Researcher: How does a small helical protein hold a surface where exposed aromatic and aliphatic side chains lie among charged and polar ones? It has to cover the greasy part while leaving the charges with partners or water. The target is a bacterial protein annotated as a transposase putative helix-turn-helix domain-containing protein, and the binder is a 94-residue minibinder.

Target sequence: MTKIRKAYRFQLKTNEEIESRLVRICGSARFVWNKCLAMNLDRLEKKQPIIWYNELAFWLTLWKRSVEYGFLKECPSQVLQQKLMDLDRAFRDGFDRNQPL

Starting binder: DPEKKLKNRLDYLLKEAKEDPEEFDEDDKLFLKNIKKLFEKSKDEDEEDIAALIERIREAIEIAEKINSDVKEPIIDVIKLFLEYLEELRKKKQ

Co-folded model of the target and the binder:
Amino acid sequence: MTKIRKAYRFQLKTNEEIESRLVRICGSARFVWNKCLAMNLDRLEKKQPIIWYNELAFWLTLWKRSVEYGFLKECPSQVLQQKLMDLDRAFRDGFDRNQPL
Amino acid sequence: DPEKKLKNRLDYLLKEAKEDPEEFDEDDKLFLKNIKKLFEKSKDEDEEDIAALIERIREAIEIAEKINSDVKEPIIDVIKLFLEYLEELRKKKQ
């Protein structure tokens, strides 16, 4: 029982470090989603063309190298890219439901 | 010919990025792949959409001039070539 309790306590410390990293990754993914969503919602309001995945991904790679958004480099690229694909899909699905084509 | 100049530059840099992963990281490769896709899609865009894209690419140049990257100059050069191509494309569609 003592060895089992020590193993759980050590695992809890490891989990806390993992959870902190996951919070930062989720925060970066949420930031990218919100930034790109706001850009496209503003364009819709102004009746300007939507920015789709390939251009959003182009912007993402510039932001990751900037001083202001360099923290995004700490997030796995695949996570951020998937968020952009998800956003693109959400806008395409929204247009299909709201017609016209 | 801005179109040919841009295409050749992108193809060259994409080849260099595959052969030299120490100098070109995965984000550099993604940048080059995505700007090449934008270039290909732009051929079918109407003049109004090209004009809007031109304004966004001018903003991207300002950001690119402030980036911290070992390949900053190739990145800026490719974006500037894309802008030149888009401005020429816009004239052809007017």
């Amino acid at each position: 029982m003592t060895k089992i309790r020590k193993a759980y306590r050590f695992q809890l410390k490891t989990n806390e470090e993992i959870e902190s990293r996951l919070v930062r990754i989720c925060g970066s993914a949420r930031f990218v989603w919100n930034k790109c969503l706001a850009m496209n919602l503003d364009r819709l309001e102004k009746k300007q063309p939507i920015i789709w995945y390939n251009e959003l991904a182009f912007w993402l790679t510039l932001w990751k190298r900037s001083v202001e958004y360099g923290f995004l480099k700490e997030c796995p690229s695949q996570v951020l890219q998937q968020k952009l694909m998800d956003l693109d899909r959400a806008f395409r699905d929204g247009f299909d439901r709201n017609q016209p084509l | 010919d801005p179109e040919k100049k841009l295409k050749n530059r992108l193809d060259y840099l994409l080849k260099e990025a595959k052969e030299d992963p120490e100098e070109f990281d995965e984000d550099d490769k993604l940048f080059l792949k995505n700007i090449k896709k934008l270039f290909e899609k732009s051929k079918d865009e109407d003049e109004e959409d090209i004009a809007a894209l031109i304004e966004r690419i001018r903003e991207a140049i300002e950001i690119a001039e402030k980036i911290n990257s070992d390949v900053k100059e190739p990145i800026i050069d490719v974006i500037k070539l894309f802008l030149e191509y888009l401005e020429e494309l816009r004239k052809k569609k007017q």

Modeller: Every structure and binding change here comes from computation, with nothing measured at the bench. Binder helices 2 and 3 cover target F58, helix 3 also meets target W59, and an acidic stretch of the binder faces target K64 and R65.

Researcher: The first trial is E3A, in helix 1, where the glutamate has no persistent contact with the target. What happens?

Modeller: It is predicted to improve binding, and becomes the current lead. A3 makes no lasting contact either, so the interface offers no explanation, though alanine generally suits a helix.

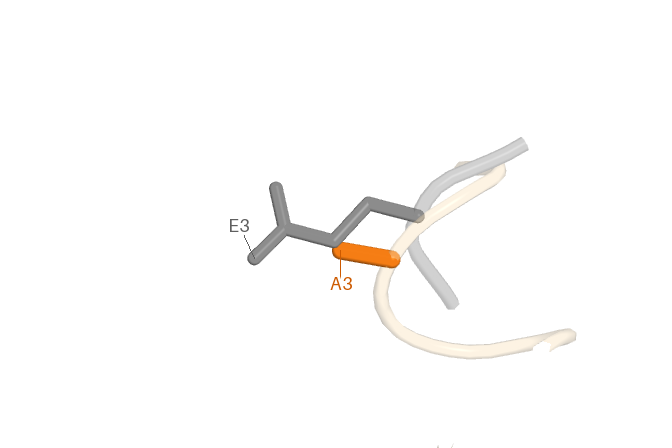
E3A, with no target residue near enough to draw; close-ups show old side chains in gray, new ones in orange and target residues in blue. Throughout, dashed lines are the polar contacts of just the one model drawn; the text goes by what most predictions agree on, which may be fewer bonds.

Researcher: What about R56E with I75S? R56, in helix 3, lies against target R43, I51 and E55, forming a salt bridge with E55 despite the like charge of R43. I75, in helix 4, grazes target L62.

Modeller: Computed binding goes down sharply, and no reliable complex emerges. Glutamate might repel target E55, while serine could weaken the binder's core; either could be responsible.

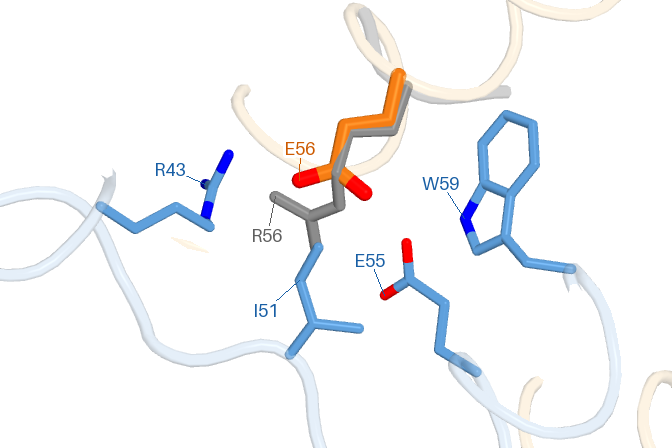
R56E, overlaid on the earlier pose, with target R43, I51, E55 and W59.

Researcher: Suppose R56M comes with L38F? L38, in helix 2, rests on target N54, E55 and F58.

Modeller: This pair is expected to hurt badly, leaving the binder's placement uncertain. Methionine keeps a long chain but cannot form the salt bridge, and phenylalanine may crowd the space around L38.

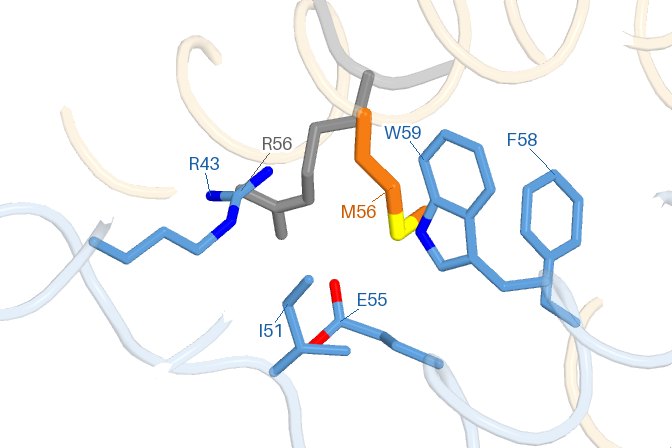
R56M with target R43, I51, E55, F58 and W59.

Researcher: And L53F alone? That helix 3 leucine only brushes target E55.

Modeller: Computed binding hardly moves, so the current lead stays. F53 presses against E55, while binder R56 loses touch with target I51, perhaps an even trade.

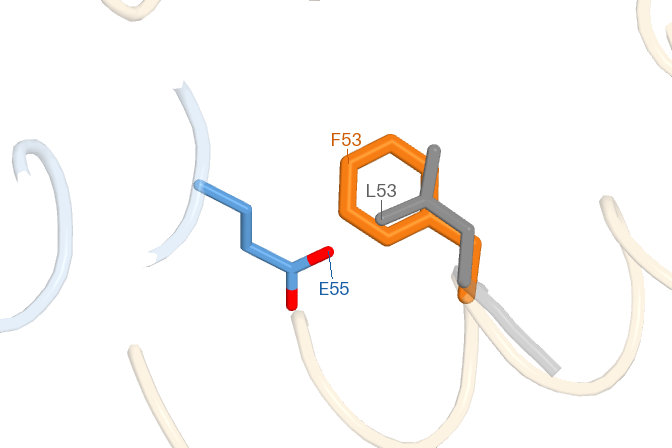
L53F with target E55.

Researcher: Take L53D with A60L. A60, also in helix 3, sits against target F58 and W59.

Modeller: Together they are computed to be strongly unfavorable, with no dependable pose. Leucine may be too big beside those rings, or aspartate may be unwelcome near target E55.

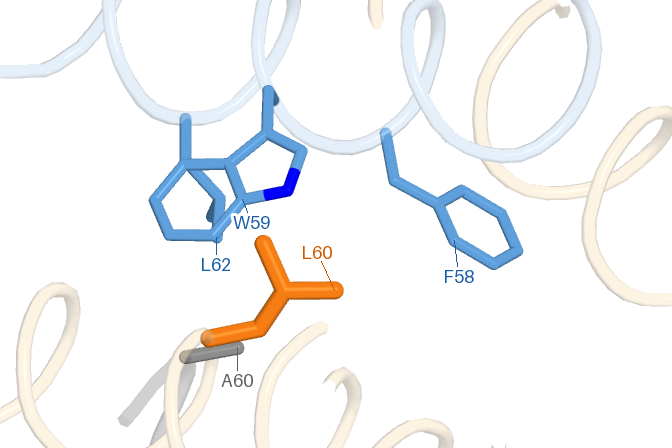
A60L with target F58, W59 and L62.

Researcher: How do D27Q and N34I fare, both in helix 2? D27 lies against target K64, pairs with its charge and hydrogen-bonds to target S77. N34 hydrogen-bonds to target N54.

Modeller: They are predicted to impair binding severely, and the docking becomes uncertain. Glutamine lacks the charge and isoleucine has no hydrogen-bonding side chain, so lost polar pairing is a plausible cause.

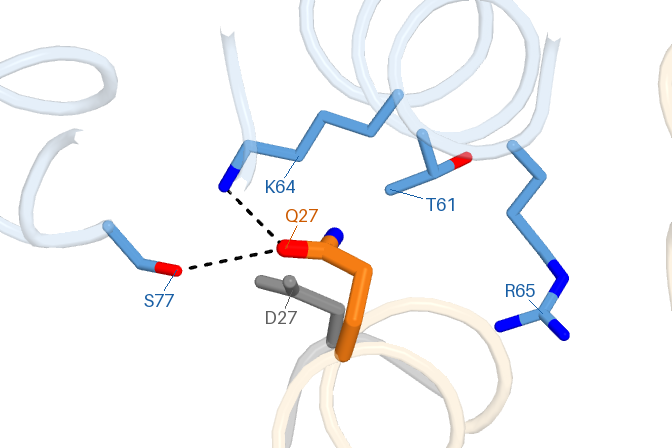
D27Q with target T61, K64, R65 and S77.

Researcher: In the same helix, D28 forms a salt bridge with target R65, and F31 covers target F58, T61 and L62. What do D28E and F31L do?

Modeller: Predicted binding is essentially unchanged, and neither is kept. E28 retains the salt bridge and leans on R65. L31 still meets F58 and T61 but misses L62, while binder N34 reaches F58. Preserving charge and hydrophobic character seems sufficient here.

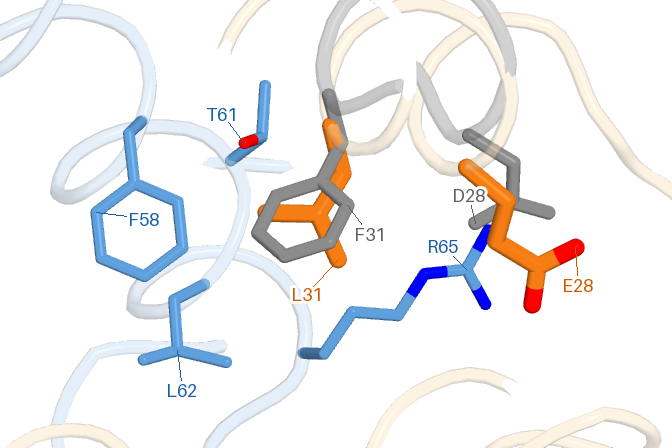
F31L and D28E with target F58, T61, L62 and R65.

Researcher: Now L30F with R56P. L30, in helix 2, touches target Q81, and R56 still pairs with target E55.

Modeller: Computed binding drops steeply, without a trustworthy pose. Proline removes the salt bridge and probably distorts helix 3, although a contribution from F30 cannot be excluded.

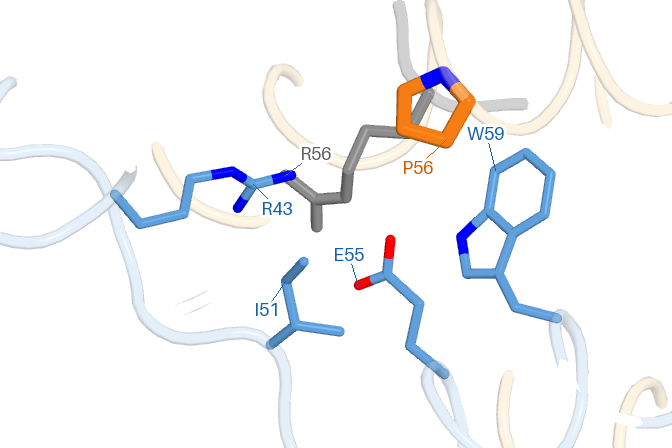
R56P with target R43, I51, E55 and W59.

Researcher: What of I57V with I67V? I57, in helix 3, contacts target F58, and I67, in the following loop, lies against target R65.

Modeller: The combination is expected to hurt a great deal. V57 no longer holds F58, and binder V67 only skims the target's own V67. Binder R56 leaves target R43, binder E59 meets target W59, and the backbone hydrogen bond to target R65 passes from binder N68 to D70. The shorter side chains may leave gaps that let the binder shift.

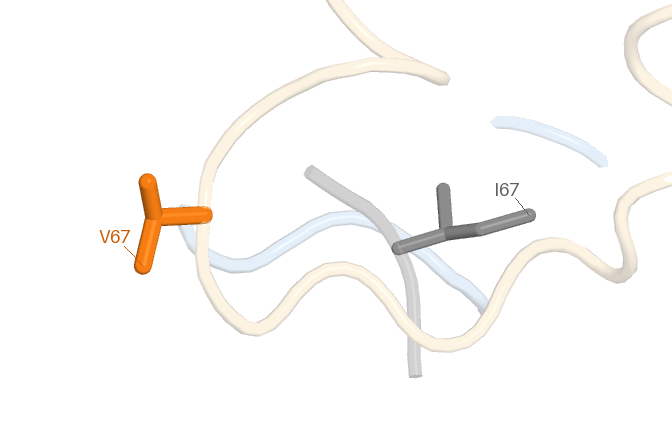
I67V, with the old binder overlaid on the new pose and no target residue near enough to draw.

Researcher: Consider L38K with N68R. L38 sits on target N54, E55 and F58, and loop residue N68 shares a backbone hydrogen bond with target R65.

Modeller: A large loss of binding is predicted, with no convincing complex. Lysine would bring charge against the F58 ring, and arginine would add positive charge near R65. Their effects cannot be separated.

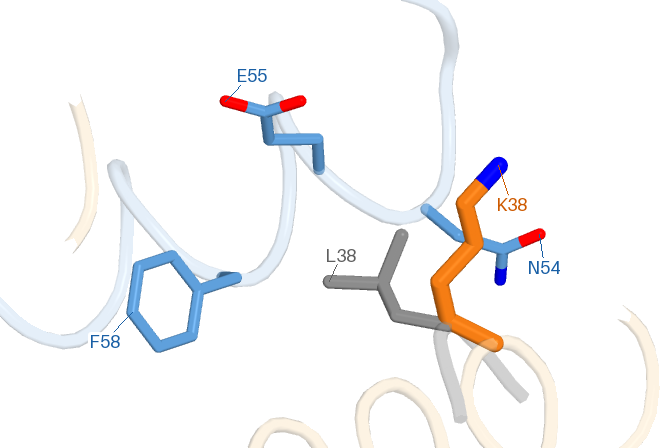
L38K, overlaid on the earlier pose, with target N54, E55 and F58.

Researcher: And I67F by itself, replacing the isoleucine that rests on target R65?

Modeller: Computed binding goes up, making this the current lead. F67 itself has no persistent target contact. Binder N34, E59 and I63 gain contact with target F58, W59 and L62 respectively, while binder L30 leaves target Q81 and N68 loses its backbone bond. The ring may act indirectly, reseating the binder on the hydrophobic patch.

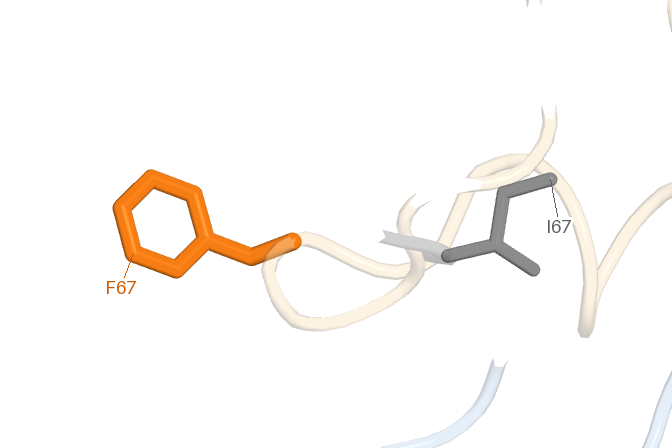
I67F, with the old binder overlaid on the new pose and no target residue near enough to draw.

Researcher: How about L30I with R56V? L30 now just grazes target T61, S77 and Q81, while R56 still meets target R43, I51 and E55.

Modeller: That is computed to be highly unfavorable, and no pose is well defined. Both new residues are beta-branched, which suits helices less well. Every R56 replacement so far accompanies a large predicted loss, suggesting its reach and charge matter, but each comes with a second mutation.

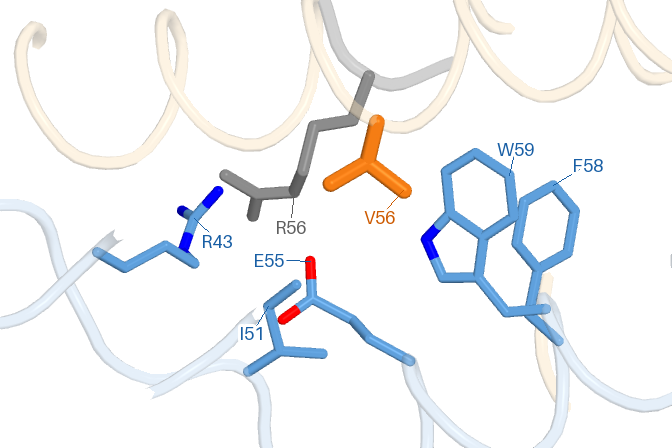
R56V with target R43, I51, E55, F58 and W59.

Researcher: What about D46T with I63M? D46 is in a loop with no stable target contact, and I63, in helix 3, touches target W59 and L62.

Modeller: The pair is expected to help, and both enter the current lead. T46 stays uninvolved, while M63 extends to target W63 as well. Binder D25 pairs with target K73, L30 regains target Q81, and F67 meets target L62, although binder I35, E59 and N68 lose contacts. Flexible methionine plausibly fits the tryptophans better, but T46 may contribute.

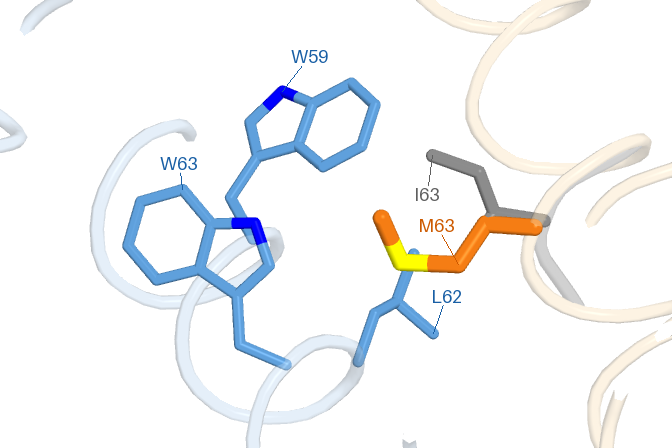
I63M with target W59, L62 and W63.

Researcher: Take I35M with E48R. I35, in helix 2, now only brushes target F58, and E48, in helix 3, has no regular partner on the target.

Modeller: They are predicted to impair binding, so both are dropped. M35 settles on F58, R48 hydrogen-bonds to the backbone of target K47, and binder D70 engages target R65 and K73. However, binder D25, N34 and F67 lose target K73, F58 and L62 respectively. The new contacts may come at the cost of a better fit.

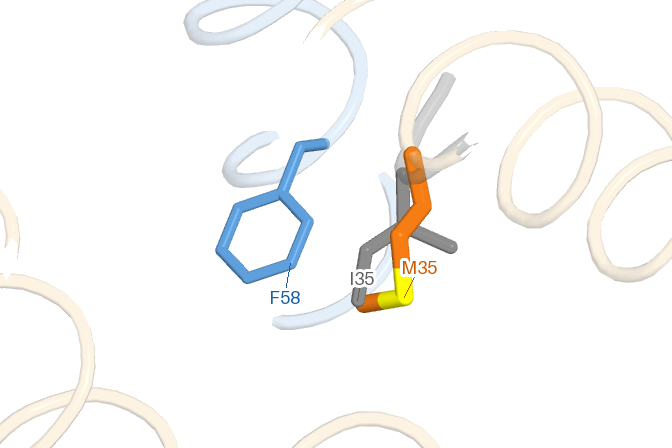
I35M with target F58.

Researcher: What does E48R do alone, at that same unengaged position?

Modeller: Computed binding stays about level, and the current lead stands. R48 finds no lasting partner, though binder I35 regains target F58. This points to I35M, alone or in combination, as the source of the previous loss.

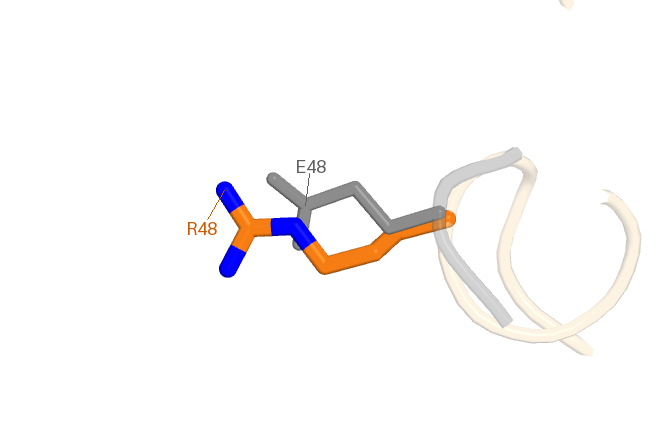
E48R, with no target residue near enough to draw.

Researcher: And A52S with I57M, both in helix 3? A52 has no consistent target contact, and I57 lies on target F58.

Modeller: These are computed to be favorable, giving a new current lead. S52 hydrogen-bonds to target R43 and touches target P49, M57 stays on F58, and binder I35 returns to that ring. The hydroxyl may satisfy a polar edge, and methionine may supply the reach that valine lacked, but neither is isolated.

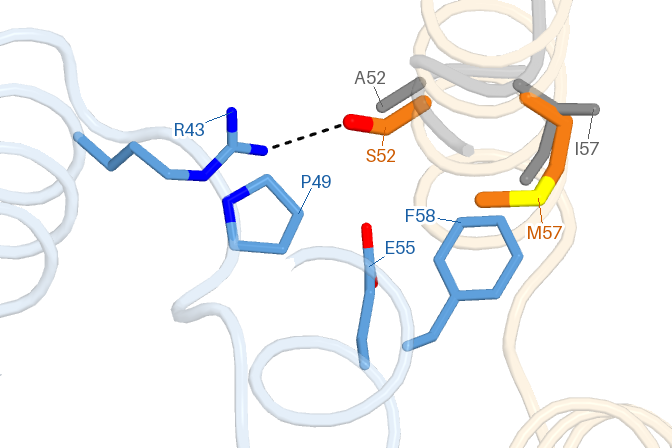
I57M and A52S with target R43, P49, E55 and F58.

Researcher: Suppose D28E and L53F come together? D28 still pairs with target R65, and L53 lightly touches target E55.

Modeller: Computed binding goes down, and the current lead is retained. E28 keeps the salt bridge and lies along R65, F53 presses on E55, and binder I79 reaches target L62. But binder D25 and D27 lose their salt bridges to target K73, and F31 leaves L62, which may explain the loss. Each mutation appeared in a neutral trial earlier, so the pairing or the changed background seems to matter.

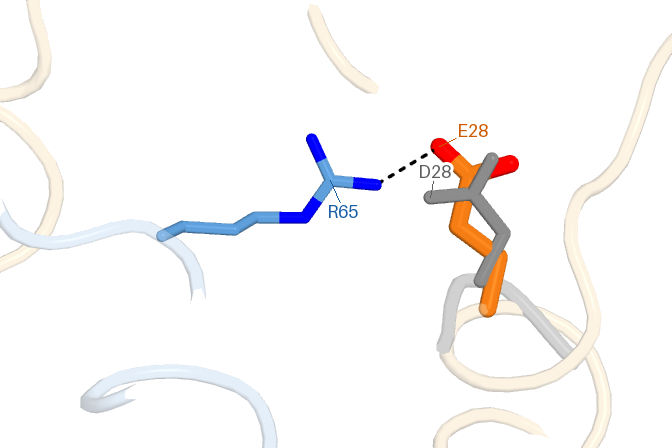
D28E with target R65.

Researcher: What about L30Y, where the leucine touches target Q81?

Modeller: It is expected to make little difference, and is not kept. Y30 hydrogen-bonds to target Y53 and lies against target A57, T61 and Q81, while binder N34 comes off target F58. A wider footprint at this edge apparently adds little.

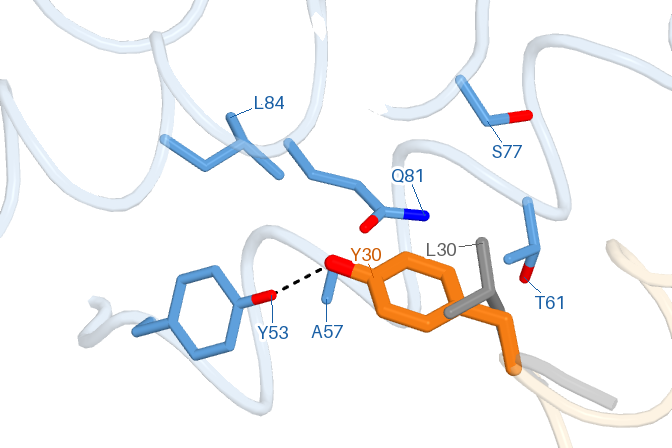
L30Y with target Y53, A57, T61, S77, Q81 and L84.

Researcher: Which design comes out best overall?

Modeller: The one carrying E3A, D46T, A52S, I57M, I63M and I67F. Its predicted binding is far better than the start's, with a confidently modelled interface in which F67 now meets target L62, R65 and S66.

Final binder: DPAKKLKNRLDYLLKEAKEDPEEFDEDDKLFLKNIKKLFEKSKDETEEDIASLIERMREAIEMAEKFNSDVKEPIIDVIKLFLEYLEELRKKKQ

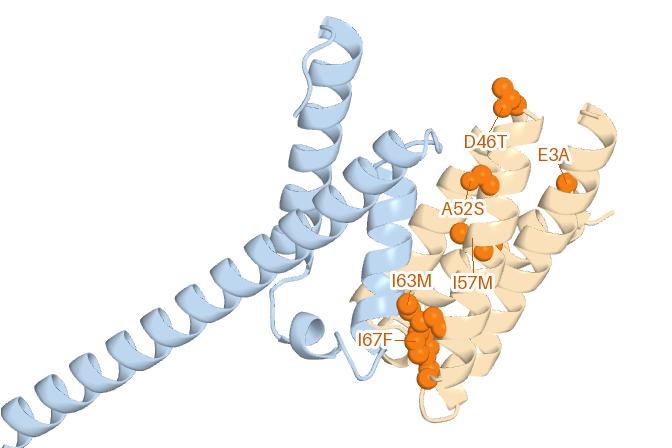
The whole final complex, with the target pale blue, the binder pale orange and side chains that differ from the start as orange spheres.

Researcher: So what does this target want from a binder?

Modeller: The predictions favor hydrophobic cover for target F58, W59, L62 and W63. Binder F31, I35, L38, M57 and I79 surround F58, with small A60 beside it, flexible M63 reaching the tryptophans and aromatic F67 in the loop. Around that patch they favor matched polar groups: binder D25, D27 and D28 facing target K64, R65 and K73, N34 and K41 bonding to target N54, S52 to target R43, and R56 paired with target E55.

They argue against replacing R56, stripping polar partners from 27 and 34, putting charge or extra bulk at 38, enlarging 35 or 60, and shortening 57 and 67, although those warnings rest on paired mutations. Added contact at binder 30 or 53 brings no predicted gain by itself, so each mutation is best judged by what it does to the whole interface.